# Mutations in an antibody Fv against a Corynebacterium YchJ-like protein

The target is a YchJ-like middle NTF2-like domain-containing protein from Corynebacterium.

Target sequence: MSNQVTACPCMTSLPFHECCQPLINFSKIAPTATALMRSRFTAFAIGNPQYLAATWHPLTRPTDLELDPALVWTRLIVHDSTQGGLLDTEGTVDFTACYEFEGSRGKHHERSHFTRVEGLWTYVNGIVT

Starting Fv, with each chain numbered sequentially: VH: QVQLQQSGPRLVRPSQTLSLTCAISGDGESIRYYAWSWIRQSPSRGLEWLGRTEQYGFPSNEYAVSVKSRITVNPDTSRNQFTLQLNSVTPEDTALYYCARGPGDDHITVFDYWGQGTLVTVSS VL: QSALTQPASVSGSPGQSITISCTGTSSDIGDYNYVTWYQQHPDKAPKVLLYYDNERASGVSSRFSGSKSGNTASLTISGLQAEDQADYHCSSLEDNDRTVFGGGTKLTVL

In silico complex, binder last:
Amino acid sequence: MSNQVTACPCMTSLPFHECCQPLINFSKIAPTATALMRSRFTAFAIGNPQYLAATWHPLTRPTDLELDPALVWTRLIVHDSTQGGLLDTEGTVDFTACYEFEGSRGKHHERSHFTRVEGLWTYVNGIVT
Amino acid sequence: QVQLQQSGPRLVRPSQTLSLTCAISGDGESIRYYAWSWIRQSPSRGLEWLGRTEQYGFPSNEYAVSVKSRITVNPDTSRNQFTLQLNSVTPEDTALYYCARGPGDDHITVFDYWGQGTLVTVSS
Amino acid sequence: QSALTQPASVSGSPGQSITISCTGTSSDIGDYNYVTWYQQHPDKAPKVLLYYDNERASGVSSRFSGSKSGNTASLTISGLQAEDQADYHCSSLEDNDRTVFGGGTKLTVL
Repeated sequence: MSNQVTACPCMTSLPFHECCQPLINFSKIAPTATALMRSRFTAFAIGNPQYLAATWHPLTRPTDLELDPALVWTRLIVHDSTQGGLLDTEGTVDFTACYEFEGSRGKHHERSHFTRVEGLWTYVNGIVT
Repeated sequence: QVQLQQSGPRLVRPSQTLSLTCAISGDGESIRYYAWSWIRQSPSRGLEWLGRTEQYGFPSNEYAVSVKSRITVNPDTSRNQFTLQLNSVTPEDTALYYCARGPGDDHITVFDYWGQGTLVTVSS
Repeated sequence: QSALTQPASVSGSPGQSITISCTGTSSDIGDYNYVTWYQQHPDKAPKVLLYYDNERASGVSSRFSGSKSGNTASLTISGLQAEDQADYHCSSLEDNDRTVFGGGTKLTVL
């Protein structure tokens, strides 16, 4: 049996197929706002705009979402969250997403707001610092 | 807020089929995104989970072993409701029946919204 | 039918702490399955208190806490109040796809 499995880009230490893949392929629903946020980071990292659009709040979703292929998302650090639990309907997640752009390193820090729409966690907006 | 409203008969004869309906309402609430269960309660047995339906991803049903040969849980997405059918009832099926919502998937022990309950008596 | 064993009744005085046990087997609680706790007042449906063994549902007082050791989960209510008088139920997985409840515990506040 191989010791190598593809680690999930979202930094949970789980294999991709046990972590974000079921969410991104629409087999399961993210149970918490943090799980949704991690799955959206993974979707950015693997280049899946379809999942990003489907998990964006309808009132804030961009009309034409395009991912920049020159941005390579390399690391996610989740700092804190408020609410967003299994039985909650709203929550926030404070995180830093690290990237490389044309050989230069950068960081994206955001406090993101999430709400459920018909039971599905969705990204609403965030404060970037 | 989600609301689960139950309806159905309160008296059923032995050997007949017990049928109950649970209608889901509330702002934007949809049967598609949660797990929907029937649970019954009696003094002698306490709470007893009977069965569940889930519609997201790969639709599936699961039933308690004790009733698996007699039970069907049917979702109706067009009416935003789901039903219980329990065949060949006996007086042992007399109980307070609840419908309930939960997150489903790996969280099937969690039921965050319940119907009002329907006391069903099985008697000749 | 109940695969999970709870005491039939427990009592306590206001201000005291009480603990309600929920004991299963290695194939349910002892298989690292999460336990959910419910409070049920007379003539009402059960209400979630704790999930994931010790996570409080929204609006649930910090007086309610849970723990688990081996095949036994415990619900602790500190600072007992009259409104805590109710039935308490635990639930766990029987296997990956099925749910089992405890027999229930009637808490009386003296």

All structures and binding outcomes described here are predictions drawn from models of the complex, and none has been measured.

## 1. Heavy D112F

With D112F in CDR-H3, the Fv is predicted to bind far worse than the starting design, which remains the parent for the next round. Heavy D112 rests against target L87. Phenylalanine might seem a more natural partner for a leucine, yet the mutant cannot be placed reliably on the target. The ring may be too bulky for the base of the loop, or the aspartate may help hold CDR-H3 in shape.

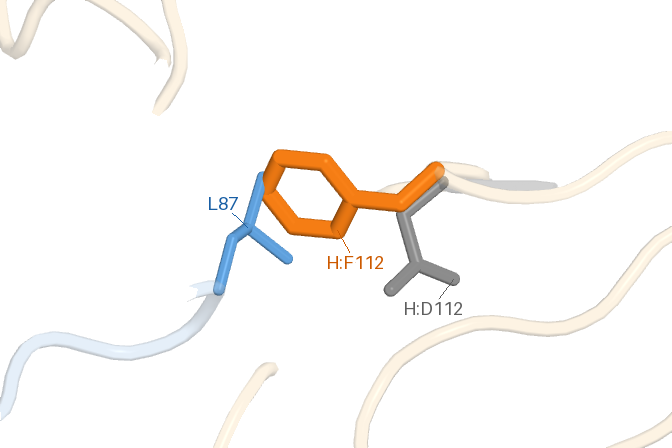
Heavy D112F laid onto the parent's pose beside target L87, with the old side chain in gray, the new one in orange and the target in blue. Each close-up shows one of several predicted models, with close polar atoms joined by dashes; the description keeps to bonds found in a majority of the models.

## 2. Heavy G28S

The CDR-H1 mutation G28S leaves predicted binding about the same and is not retained. Glycine and serine both merely graze target E118, so the added hydroxyl appears to find no useful partner. Elsewhere, light Y52 comes into contact with target L86, without evident benefit.

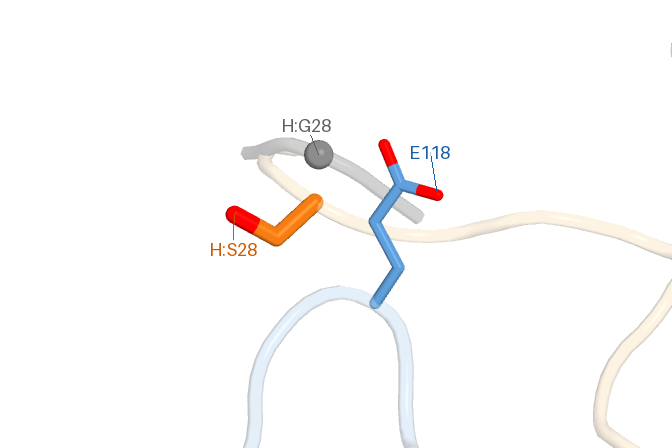
Heavy G28S with target E118.

## 3. Heavy G57H

In CDR-H2, the predicted effect of G57H is roughly neutral, and the parent stands. The glycine only brushes target F26 and S27, whereas histidine lies against S27, K28 and I29 of the same loop. Light Y52 again meets target L86. However, heavy Y33 loses target I29 and heavy Y56 loses target K28, which suggests that the new ring redistributes contacts without improving the overall fit.

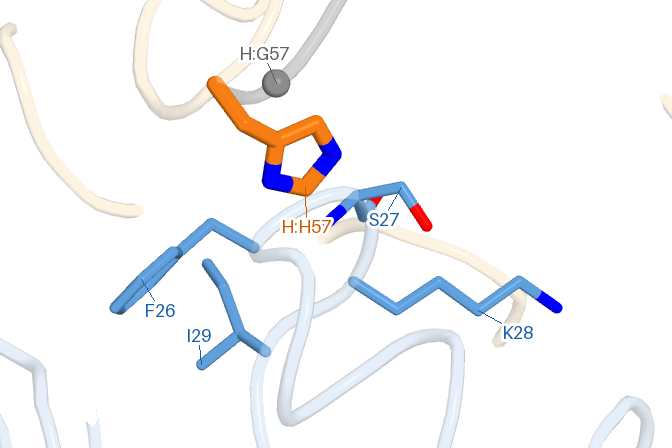
Heavy G57H with target F26, S27, K28 and I29.

## 4. Heavy E29S

The variant carrying E29S in CDR-H1 is predicted to bind better and becomes the parent. Neither residue keeps a steady contact with the target, so direct interactions do not explain the gain. Removing a negative charge could ease this loop's approach to the acidic target E118, or serine could simply suit the loop's conformation.

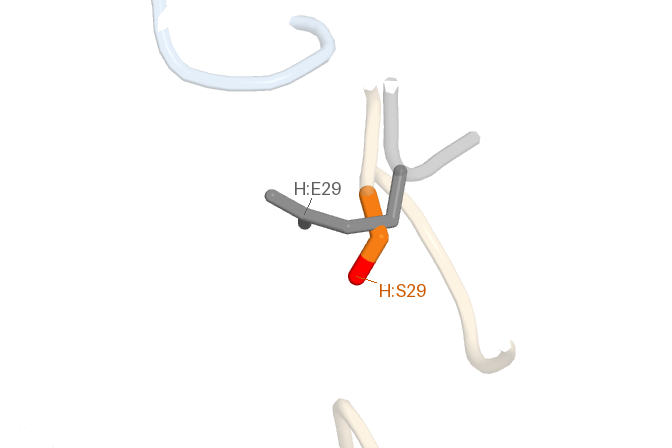
Heavy E29S, with no target residue near enough to be drawn.

## 5. Heavy Y56Q

Y56Q in CDR-H2 has a negative predicted effect and is set aside. The tyrosine spans target F26, S27, K28 and I29, while glutamine retains only I29. Heavy Y33 also loses its contact with target I29. A flexible amide is probably a poor substitute for the broad, flat face that an aromatic ring offers this target loop.

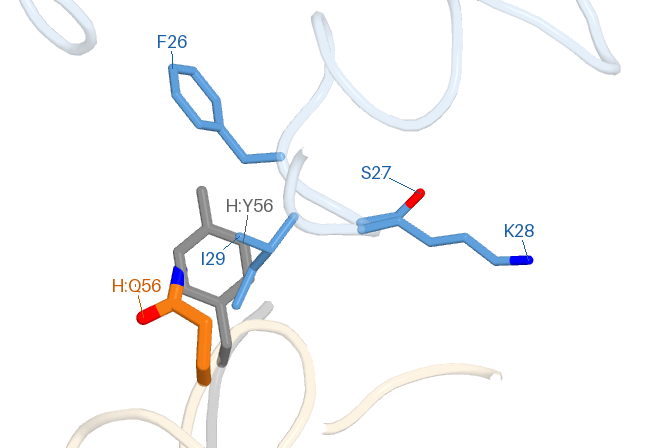
Heavy Y56Q beside target F26, S27, K28 and I29.

## 6. Heavy Y56V

Y56V, at the same position, is predicted to bind worse than the parent, so the tyrosine stays. Valine likewise reaches only target I29, and a hydrogen bond from heavy D105 to the backbone of that residue disappears. Since a polar and a nonpolar replacement both give up target F26 through K28, the size and shape of the ring seem to matter more than hydrophobicity alone.

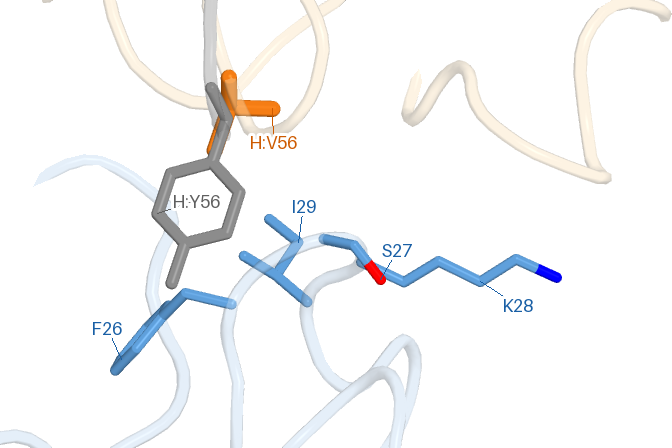
Heavy Y56V beside target F26, S27, K28 and I29.

## 7. Heavy Y34T

The predicted effect of Y34T in CDR-H1 is strongly negative, and the mutation is dropped. In the parent, the tyrosine sits against target G119, but with threonine the model finds no dependable binding arrangement. Glycine has no side chain and leaves its backbone open to a closely approaching ring. Threonine is probably too short to fill that space, although the tyrosine may also support the neighboring antibody loops.

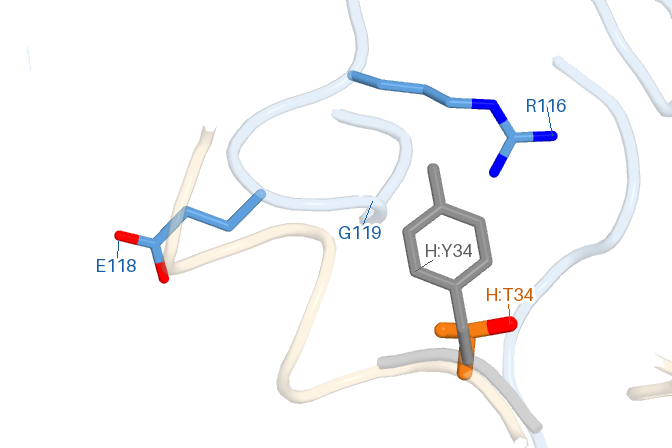
Heavy Y34T laid onto the parent's pose, with target R116, E118 and G119.

## 8. Heavy P103V

With P103V in CDR-H3, the Fv is predicted to bind better, and this variant takes over as parent. Valine contacts target L86, as proline did, and the differences lie further along the loop. Heavy D105 gives up target K28 and its hydrogen bond to the target I29 backbone, and instead meets target P31, which heavy H107 releases.

These exchanges do not clearly account for the gain. One reading is that removing proline's backbone constraint lets the loop settle differently while a compact hydrophobic group stays beside the target leucine.

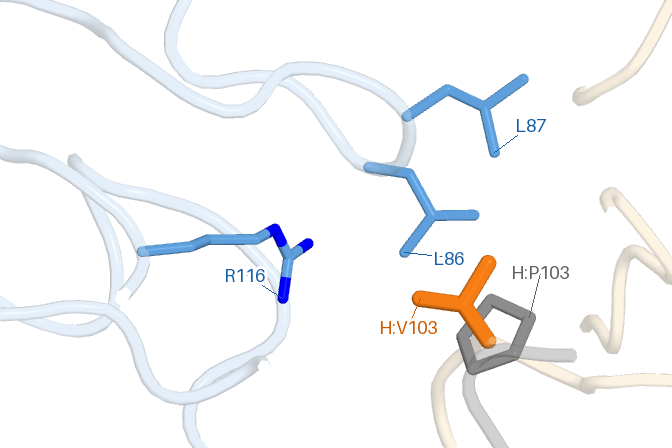
Heavy P103V with target L86, L87 and R116.

## 9. Heavy V103W

The V103W mutant is predicted to bind far worse, and valine is kept. Whereas valine fits against target L86, tryptophan leaves the placement of the Fv uncertain, so no new contacts can be assigned. Both side chains are hydrophobic, which points to size as the likely problem: there may be no room for an indole between CDR-H3 and the target.

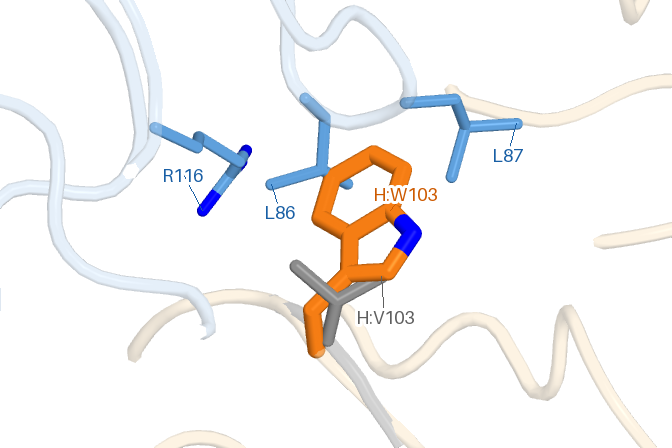
Heavy V103W laid onto the parent's pose, with target L86, L87 and R116.

## 10. Heavy Y33M

For Y33M in CDR-H1 the predicted effect is negative, leaving the parent unchanged. Here the tyrosine bridges separate stretches of the target, touching I29 as well as E118, G119 and L120. Methionine keeps the hydrophobic partners, I29 and L120, but loses E118 and G119, and heavy S30 no longer nestles against target E118. A flexible nonpolar chain thus appears to satisfy only part of the surface that tyrosine covers.

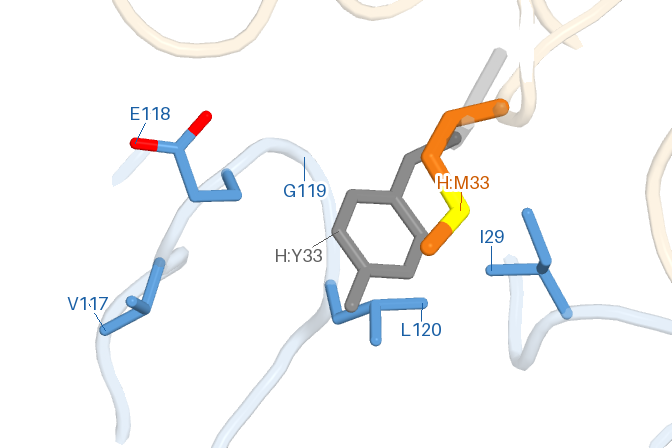
Heavy Y33M with target I29, V117, E118, G119 and L120.

## 11. Heavy G104K

G104K in CDR-H3 has a positive predicted effect and is carried forward. Despite its length, lysine makes only glancing contact with target P31 and L86, much as glycine did. Its neighbor, heavy V103, now reaches target L87 in addition to L86. The benefit may therefore be indirect, with the loss of a flexible glycine steadying the loop against the leucine pair. The contacts show no specific role for the positive charge.

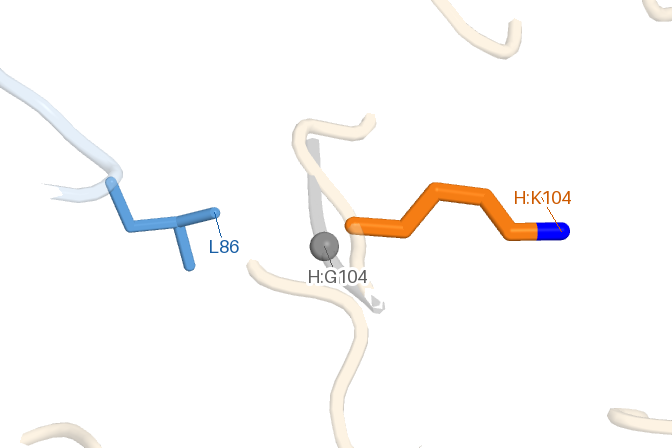
Heavy G104K with target L86.

## 12. Heavy F58P

Introducing F58P into CDR-H2 gives a variant that is predicted to bind better, and it replaces the parent. Phenylalanine has no lasting contact with the target, and proline only skims target S27, which is too little to explain the result. Proline restricts the backbone and may favor a loop shape that presents the nearby heavy Y56 to the target.

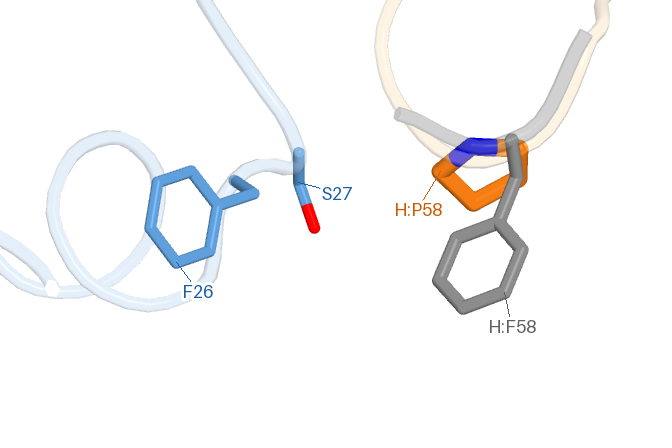
Heavy F58P with target F26 and S27.

## 13. Heavy S30H

S30H in CDR-H1 makes essentially no difference to predicted binding and is not adopted. Serine and histidine each lie against target E118 and form a backbone-to-backbone hydrogen bond with it. That bond uses no side-chain atoms, which probably explains why the position tolerates so different a residue.

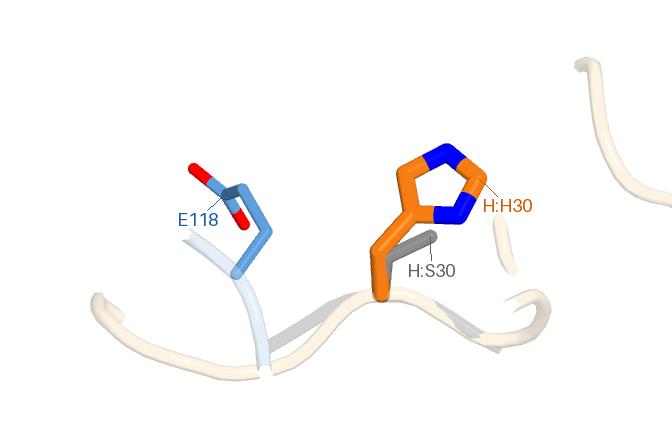
Heavy S30H with target E118.

## 14. Heavy V103I

With V103I in CDR-H3, the Fv is predicted to bind worse, so the parent keeps its valine. Isoleucine preserves the contacts with target L86 and L87, but heavy D112 loses its own contact with L87. Even one additional carbon may be enough to disturb how the rest of the loop meets these leucines.

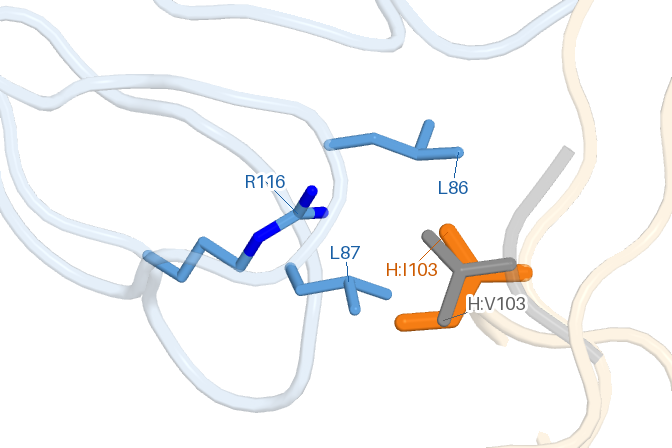
Heavy V103I with target L86, L87 and R116.

## The resulting design and what the target favors

The best design of the series is the parent established in round 12, carrying heavy E29S+F58P+P103V+G104K with an unchanged light chain. It is predicted to bind far better than the start, and its interface is modeled with confidence.

Final sequence: VH: QVQLQQSGPRLVRPSQTLSLTCAISGDGSSIRYYAWSWIRQSPSRGLEWLGRTEQYGPPSNEYAVSVKSRITVNPDTSRNQFTLQLNSVTPEDTALYYCARGVKDDHITVFDYWGQGTLVTVSS VL: QSALTQPASVSGSPGQSITISCTGTSSDIGDYNYVTWYQQHPDKAPKVLLYYDNERASGVSSRFSGSKSGNTASLTISGLQAEDQADYHCSSLEDNDRTVFGGGTKLTVL

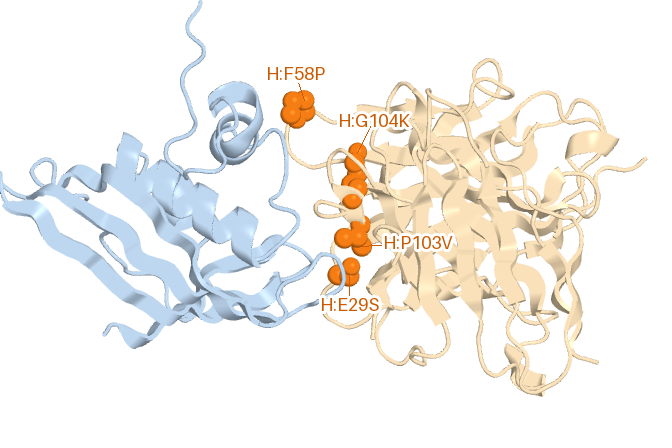
The whole final complex, with the target in pale blue, the Fv in pale orange and the side chains that differ from the start as orange spheres.

The predictions favor broad aromatic side chains against target F26 through I29 and E118 through L120. Heavy Y56 covers the first stretch, heavy Y34 lies on G119 in the second, and heavy Y33 links the two. Polar contacts accompany them: a salt bridge from heavy D106 to target K28, which no round tests directly, and a backbone hydrogen bond to target E118 from heavy position 30, where serine and histidine serve about equally.

At target L86 and L87, the models favor a close fit, with a compact hydrophobic residue at heavy 103, where valine is the best of those tried. Heavy V110 and D112 and light Y51 and Y52 complete this patch. Positions with little direct contact also count, and serine at heavy 29, proline at heavy 58 and lysine at heavy 104 each improve predicted binding, possibly through loop shape or charge.

The predictions argue against replacing the heavy-chain interface tyrosines with smaller, nonaromatic residues, enlarging heavy 103 beyond valine, or exchanging heavy D112 for phenylalanine. They also give no reason to add bulk at heavy 28 or 57, where the larger side chains tried bring no net gain.